# Design review: a minibinder against the Pasteurella multocida phage tail tip protein J-related protein

Target sequence, possibly a single domain of the protein: MFEPLDTTTATAGLEKVRQVNVQADGDGIALSFETMTKHSAMVKYQIKLYKAGTFYKIYDDLTSPNYKFTGLPDGEYTAEIRAKNEQGQLSEAVTKSFNISFA

Starting binder, 87 residues: SNDIEYRILAKDDSPVARRLKDAWLQGMRYIKNGDYARAANIFAQIWTAFSQNRAKLKGISARDKRQFEKNSIYKLEWLQKKREAQQ

Predicted starting complex, target first:
Amino acid sequence: MFEPLDTTTATAGLEKVRQVNVQADGDGIALSFETMTKHSAMVKYQIKLYKAGTFYKIYDDLTSPNYKFTGLPDGEYTAEIRAKNEQGQLSEAVTKSFNISFA
Amino acid sequence: SNDIEYRILAKDDSPVARRLKDAWLQGMRYIKNGDYARAANIFAQIWTAFSQNRAKLKGISARDKRQFEKNSIYKLEWLQKKREAQQ
């Protein structure tokens, strides 16, 4: 029941990531996405995970357009992926849901 | 009573900063009441809004902005541990 505080989000020249994909990868889940054609090498990424609708974990200042999650408990997850510019400002999120069940 | 993150927000008087301060206080009320799940959600929203509105927070130095963001990660990690301890 949390309301968004402020969804005014666009920053100059920083667009959302594209082609977000998740796959099983050995003992974990590999997330990948494509950078924008205008993203500089200085652009970083943030992944915010929610588990069952509640904040779970954040992975900030990632320098690669991919990340492998290991050790996540079983459950339903939603990832919010954002690009971050040199000033630390975030793009709008792209969301991707996945399920972990290593039974 | 006066977390360093709240004091950093107080250095700016924009509408965004005022909304973030109000949300910070609500998050602290959730912590006081033991509602760590709601606290974690609101602090995650605060961090996202802060980062997305960085340019509007002109009263806050670049160093303080980095401090706010780093300390917010520690608070979210702390809240995750508190939630796990409730099981």

The site spans the target's strand residues Lys48 and Thr54 to Ile58, along with the loop residues Asp60 and Gln87 to Ser91. The binder meets it with helix 3, the loop that follows, and helix 4. All structures and binding outcomes here are computer predictions, not measurements.

Each variant is built on the template, meaning the best design so far, and compared with it. Mutations are always in the binder.

## 1. p.Gln80Gly

Gln80, in the binder's helix 4, packs against target Tyr56. Relative to the template, p.Gln80Gly is predicted to weaken the interaction, and it is dropped. The variant cannot be placed reliably on the target. Glycine removes the side chain and tends to destabilize helices, and either effect could explain the loss.

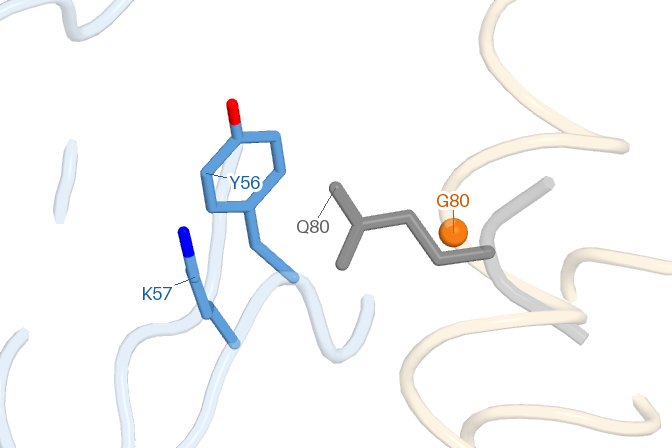
The p.Gln80Gly mutation near target Tyr56 and Lys57, with the old side chain gray, the new one orange and target residues blue, as in all close-ups. Dashes in these pictures mark polar contacts in a single prediction; the text counts only contacts that most of the models share.

## 2. p.Trp47Leu

Trp47, in helix 3, rests on target Ile58 and Asp60. The p.Trp47Leu variant is predicted to leave the binder about as able to bind, so the template stays. Its position on the target is uncertain, but the tie suggests that the large indole ring offers little over a smaller hydrophobic group.

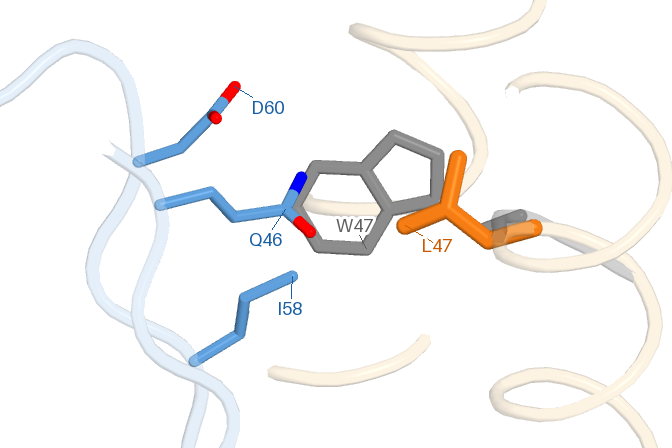
The p.Trp47Leu mutation with target Gln46, Ile58 and Asp60.

## 3. p.Ala39Val and p.Ala40Met

Both alanines lie in helix 3: Ala39 has no consistent target contact, and Ala40 grazes target Phe55. Against this pair, the template is expected to remain the better binder, and it is kept. No dependable bound structure emerges. Methionine might crowd target Phe55, but the mutations' effects cannot be separated here.

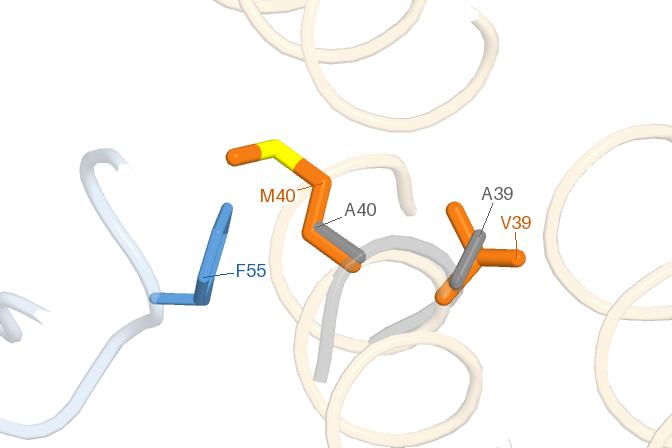
The p.Ala39Val and p.Ala40Met mutations with target Phe55.

## 4. p.Leu20Met

Leu20 sits in helix 2 and makes no lasting contact with the target. Taken on its own, p.Leu20Met appears in the model to disfavor binding, and it is discarded. The binding mode is unresolved, and contacts do not explain the loss.

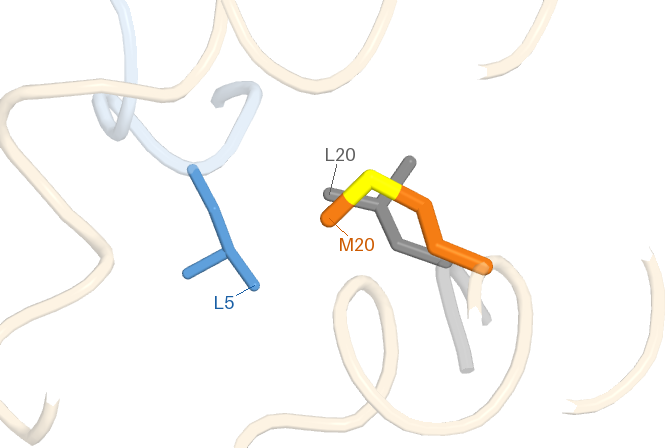
The p.Leu20Met mutation with target Leu5.

## 5. p.Asn41Ile and p.Gln52Tyr

In helix 3, Asn41 packs on target Thr54 and hydrogen-bonds to the backbone of target Phe55. Gln52, in the same helix, lies against target Leu90 and bonds to the backbone of target Ser91. Together, the mutations make the predicted interaction weaker, and neither is kept.

The variant has no trustworthy pose. Isoleucine cannot reproduce asparagine's side-chain hydrogen bond, and tyrosine may be too bulky, but either mutation could be responsible.

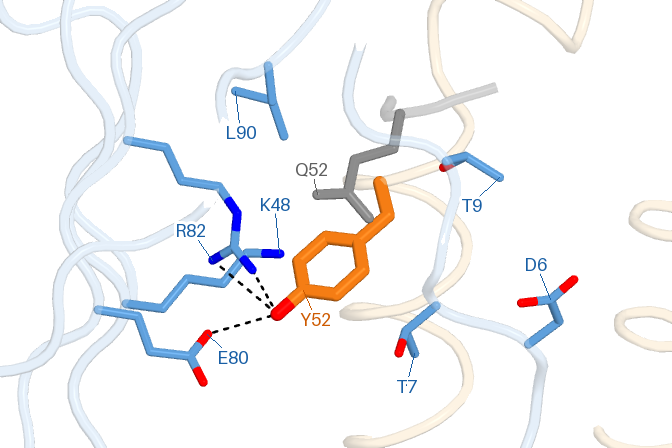
The p.Gln52Tyr mutation with nearby target residues, including Lys48, Glu80, Arg82 and Leu90.

## 6. p.Leu76Gln

Leu76, in helix 4, packs against the ring of target Phe55. The p.Leu76Gln variant is predicted to be less able to bind and is set aside. Its placement is unclear, though a polar amide is probably a poorer partner for an aromatic ring than leucine's hydrocarbon side chain.

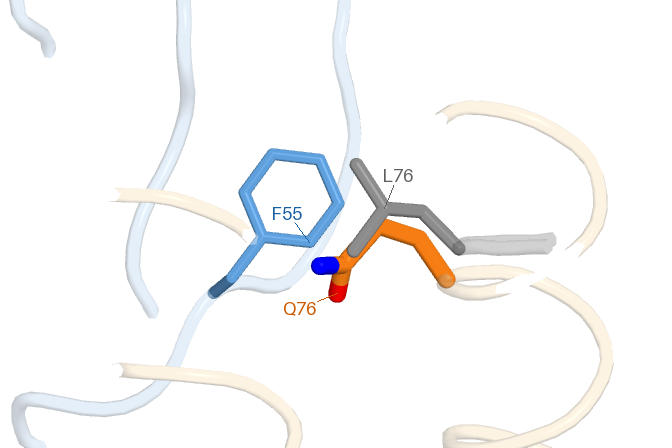
The p.Leu76Gln mutation with target Phe55.

## 7. p.Arg38Gln

Arg38, in helix 3, has no regular partner on the target. With p.Arg38Gln, the template is expected to be roughly matched as a binder, and it stays in place. The complex is not modelled with confidence, but the tie suggests that this positive charge matters little.

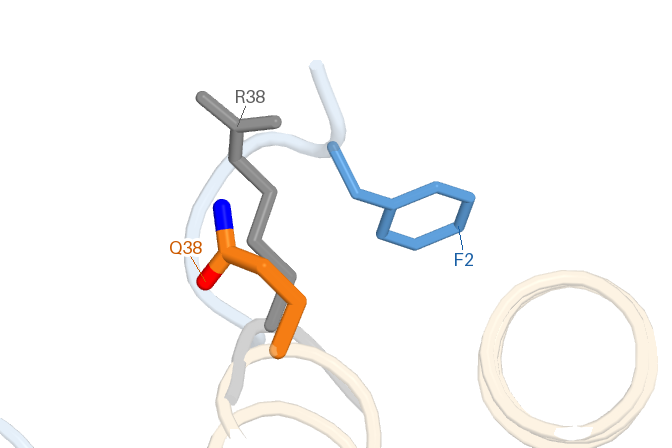
The p.Arg38Gln mutation with target Phe2.

## 8. p.Asn41Trp

This variant changes only Asn41, the helix 3 residue that touches target Thr54 and bonds to the target Phe55 backbone. On its own, p.Asn41Trp is predicted to disfavor binding, and it is not retained. There is no reliable pose to inspect. Both variants that replace this asparagine lose ground, which suggests that a compact amide suits the exposed edge of the target's strand.

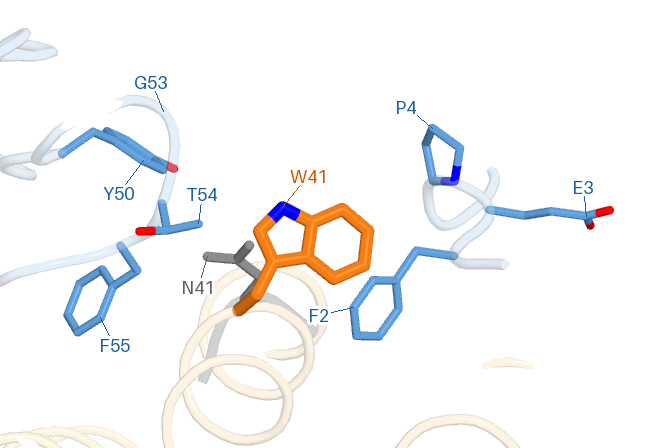
The p.Asn41Trp mutation with nearby target residues, including Tyr50, Gly53, Thr54 and Phe55.

## 9. p.Ala39Val and p.Gln80Arg

Ala39 in helix 3 has no steady target contact, while Gln80 in helix 4 leans on target Tyr56. The pair makes the predicted interaction neither stronger nor weaker, so the template is unchanged.

The bound arrangement is again uncertain. Arginine may preserve the packing or helix stability that glycine loses at position 80. Valine's presence in this tie also casts suspicion on p.Ala40Met in variant 3, although compensation between mutations is possible.

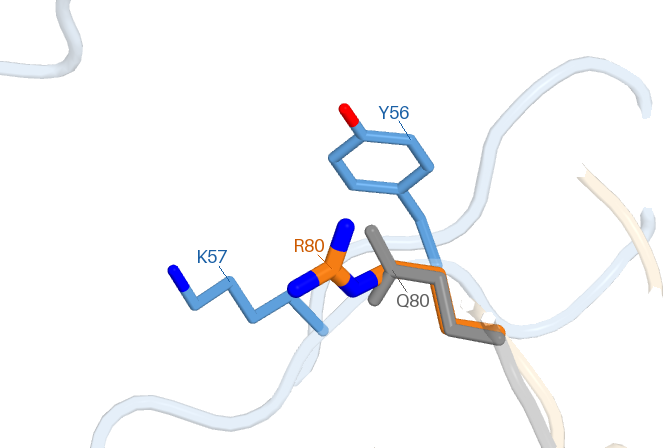
The p.Gln80Arg mutation with target Tyr56 and Lys57.

## 10. p.Trp47Asp

An acidic residue replaces Trp47, the helix 3 side chain lying on target Ile58 and Asp60. The p.Trp47Asp variant is predicted to be far better able to bind, and it becomes the template.

Asp47 packs against target Lys48, forms a salt bridge with it and hydrogen-bonds to target Gln46. Binder Ala44 trades its backbone hydrogen bond to that lysine for packing. In helix 4, Ile73 now reaches target Asp60 and Leu76 reaches target Ile58, taking over the tryptophan's former partners. Since leucine at position 47 only ties, the gain probably owes more to charge pairing than to removing bulk alone.

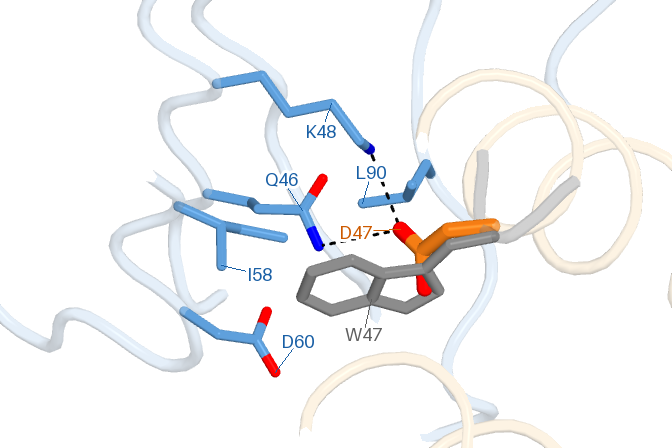
The p.Trp47Asp mutation with target Gln46, Lys48, Ile58, Asp60 and Leu90.

## 11. p.Thr48Asp

The binder's Thr48, in helix 3, hydrogen-bonds to the target's Lys48 and packs on target Arg82. Faced with p.Thr48Asp, the template is expected to be the better binder, and it is retained.

Asp48 forms salt bridges with both basic residues but also comes close to target Glu80. Binder Asp47 loses its bond to target Gln46, and binder Gln52 loses its packing on target Leu90. Repulsion from the glutamate, together with these disturbed contacts, may outweigh the new salt bridges.

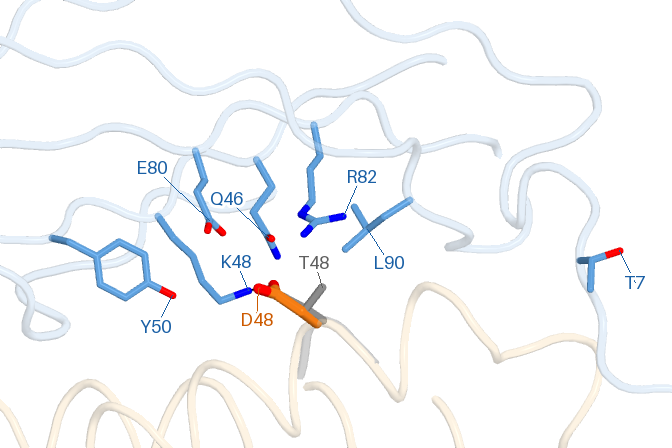
The p.Thr48Asp mutation with nearby target residues, including Lys48, Glu80 and Arg82.

## 12. p.Glu5Met

Glu5, in helix 1, does not engage the target. By itself, p.Glu5Met appears binding-neutral in the prediction and is not carried forward. Met5 also stays out of contact, which probably explains the tie.

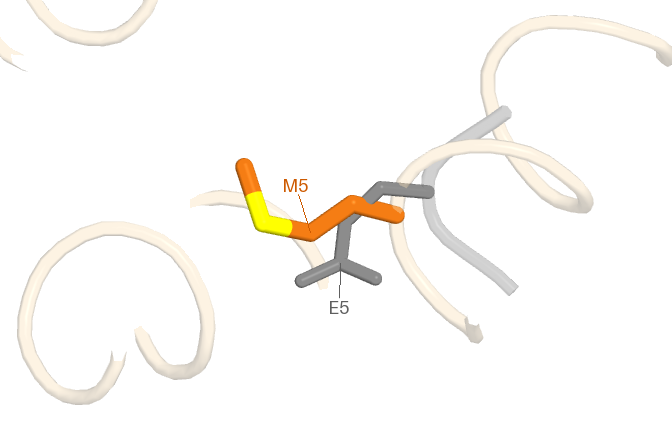
The p.Glu5Met mutation, with no target residue close enough to be drawn.

## 13. p.Arg54Leu

Arg54, in the loop after helix 3, lies along target Gln87, Gly88 and Gln89 and hydrogen-bonds to the backbone of that Gln87. Relative to the template, p.Arg54Leu makes the predicted interaction stronger, and it is adopted.

Leu54 packs on target Gly88 and Gln89, and binder Ser51 gains a backbone-to-backbone hydrogen bond with target Leu90. The shorter side chain may let the main chains settle closer together. The bond from binder Asp47 to target Gln46 disappears, so it seems dispensable.

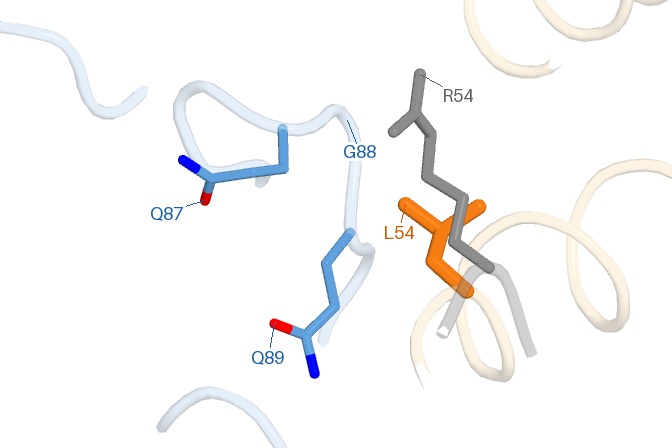
The p.Arg54Leu mutation with target Gln87, Gly88 and Gln89.

## 14. p.Ala37Pro

Ala37, in helix 3, only brushes target Thr54. The p.Ala37Pro variant is predicted to bind about as well as the template, which stays. Pro37 makes the same faint contact, while binder Thr48 loses its packing on target Arg82. Proline may be tolerated because it lies near the start of the helix, where it disrupts little backbone hydrogen bonding.

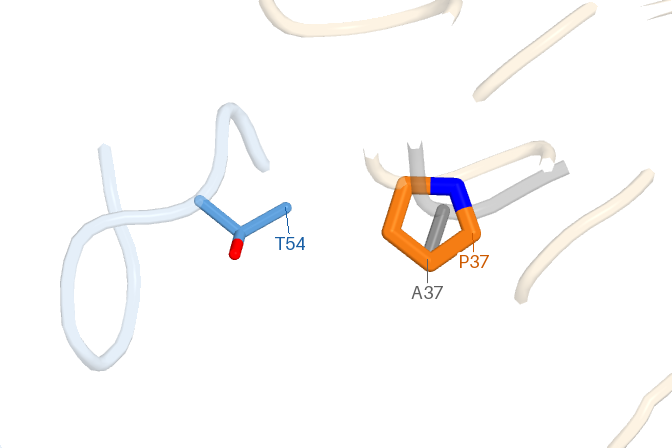
The p.Ala37Pro mutation with target Thr54.

## 15. p.Gln52Met and p.Lys58Pro

Gln52 in helix 3 packs on target Leu90 and bonds to the target Ser91 backbone. Binder Lys58, in the following loop, has no persistent target contact. With both mutations, the template is expected to be outperformed, and the pair is carried forward.

Met52 gives up the hydrogen bond and packs on target Leu90 and Glu92, while Pro58 makes no steady contact. Binder Thr48 loses its packing on target Arg82, as does binder Leu54 on target Gly88. Flexible, nonpolar methionine may fit this patch better than the tyrosine of variant 5, and proline may stiffen the loop. Neither mutation is tested alone, so the credit belongs to the pair.

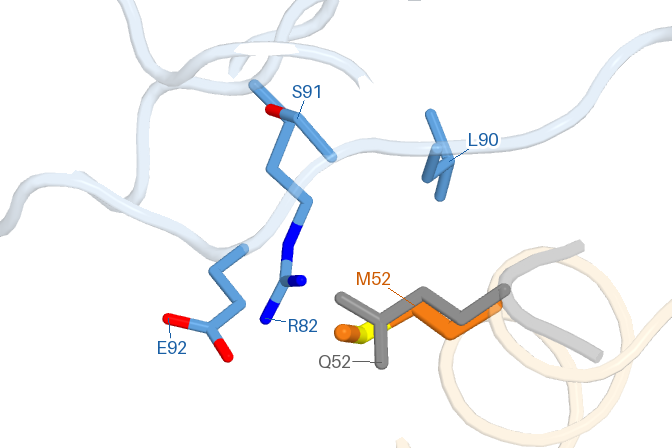
The p.Gln52Met mutation with target Arg82, Leu90, Ser91 and Glu92.

## 16. p.Ile42Thr and p.Arg83Val

Ile42 in helix 3 lacks a stable target contact, and Arg83 in helix 4 hydrogen-bonds to the target Phe55 backbone. Taken together, the mutations appear binding-neutral in the model, and neither is adopted.

Thr42 packs on target Phe2, while Val83 loses the bond and just skims target Thr54. Binder Leu54 regains target Gly88, and binder Gln80 packs on target Tyr56. These gains may offset the lost bond, or that bond may contribute little.

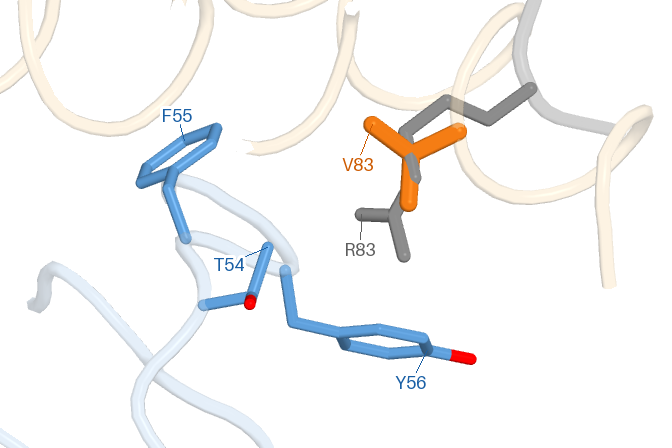
The p.Arg83Val mutation with target Thr54, Phe55 and Tyr56.

## 17. p.Arg83Val

Here Arg83, the helix 4 partner of the target Phe55 backbone, is replaced alone. The predicted interaction is neither stronger nor weaker, and the template stands.

Val83 has no consistent target contact. Elsewhere, binder Ala23, Gln26 and Gln45 pack on target Leu5, Phe2 and Pro4, respectively. The repeated tie suggests that the arginine's bond is expendable, although these new contacts could mask a cost.

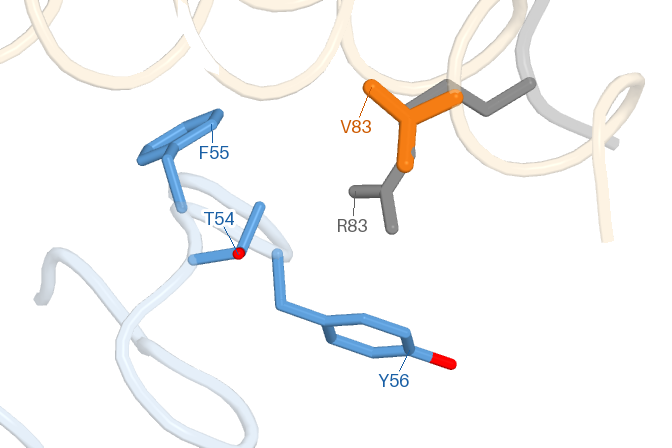
The p.Arg83Val mutation, made alone, with target Thr54, Phe55 and Tyr56.

## The best design

Variant 15 is the best overall, carrying p.Trp47Asp, p.Gln52Met, p.Arg54Leu and p.Lys58Pro. It is predicted to bind far better than the starting design, and its interface is modelled with confidence.

Final binder: SNDIEYRILAKDDSPVARRLKDAWLQGMRYIKNGDYARAANIFAQIDTAFSMNLAKLPGISARDKRQFEKNSIYKLEWLQKKREAQQ

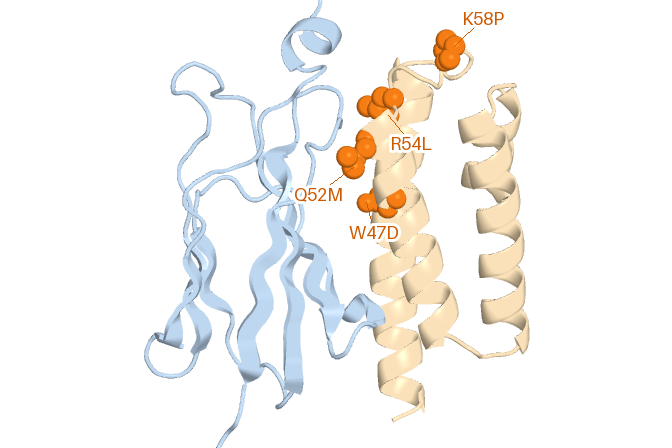
The whole final complex, with the target pale blue, the binder pale orange and side chains that differ from the start shown as orange spheres.

## What this target wants from a binder

The predictions most clearly favor a short acidic side chain at binder position 47, paired with target Lys48. Beside it, they favor neutral, hydrogen-bonding threonine at binder position 48 over another acid, which approaches target Glu80.

Along the target's Thr54 to Ile58 strand, they favor asparagine at binder position 41 for the backbone bond and hydrophobic leucine at 76 against target Phe55 and Ile58. Binder Ala40 and Ala44 complete the packing around that ring. At the target's Gln89 to Glu92 loop, the preferred combination is Leu54 and Met52, with Pro58 alongside and Ser51 supplying a backbone bond.

Some helix 4 contacts remain untested. Binder Arg66 bonds to the target Glu86 backbone, Ile73 packs on target Asp60, and Glu69 pairs with target Lys84 while lying close to the like-charged target Asp60 and Asp61. Changes at binder positions 5, 37, 38 and 83 make little predicted difference.

Besides an acid at 48, the predictions argue against a bulky aromatic at 41, glutamine at 76, glycine at 80 and methionine at 20. These last cautions are less well explained, because none of those variants yields a reliable bound structure.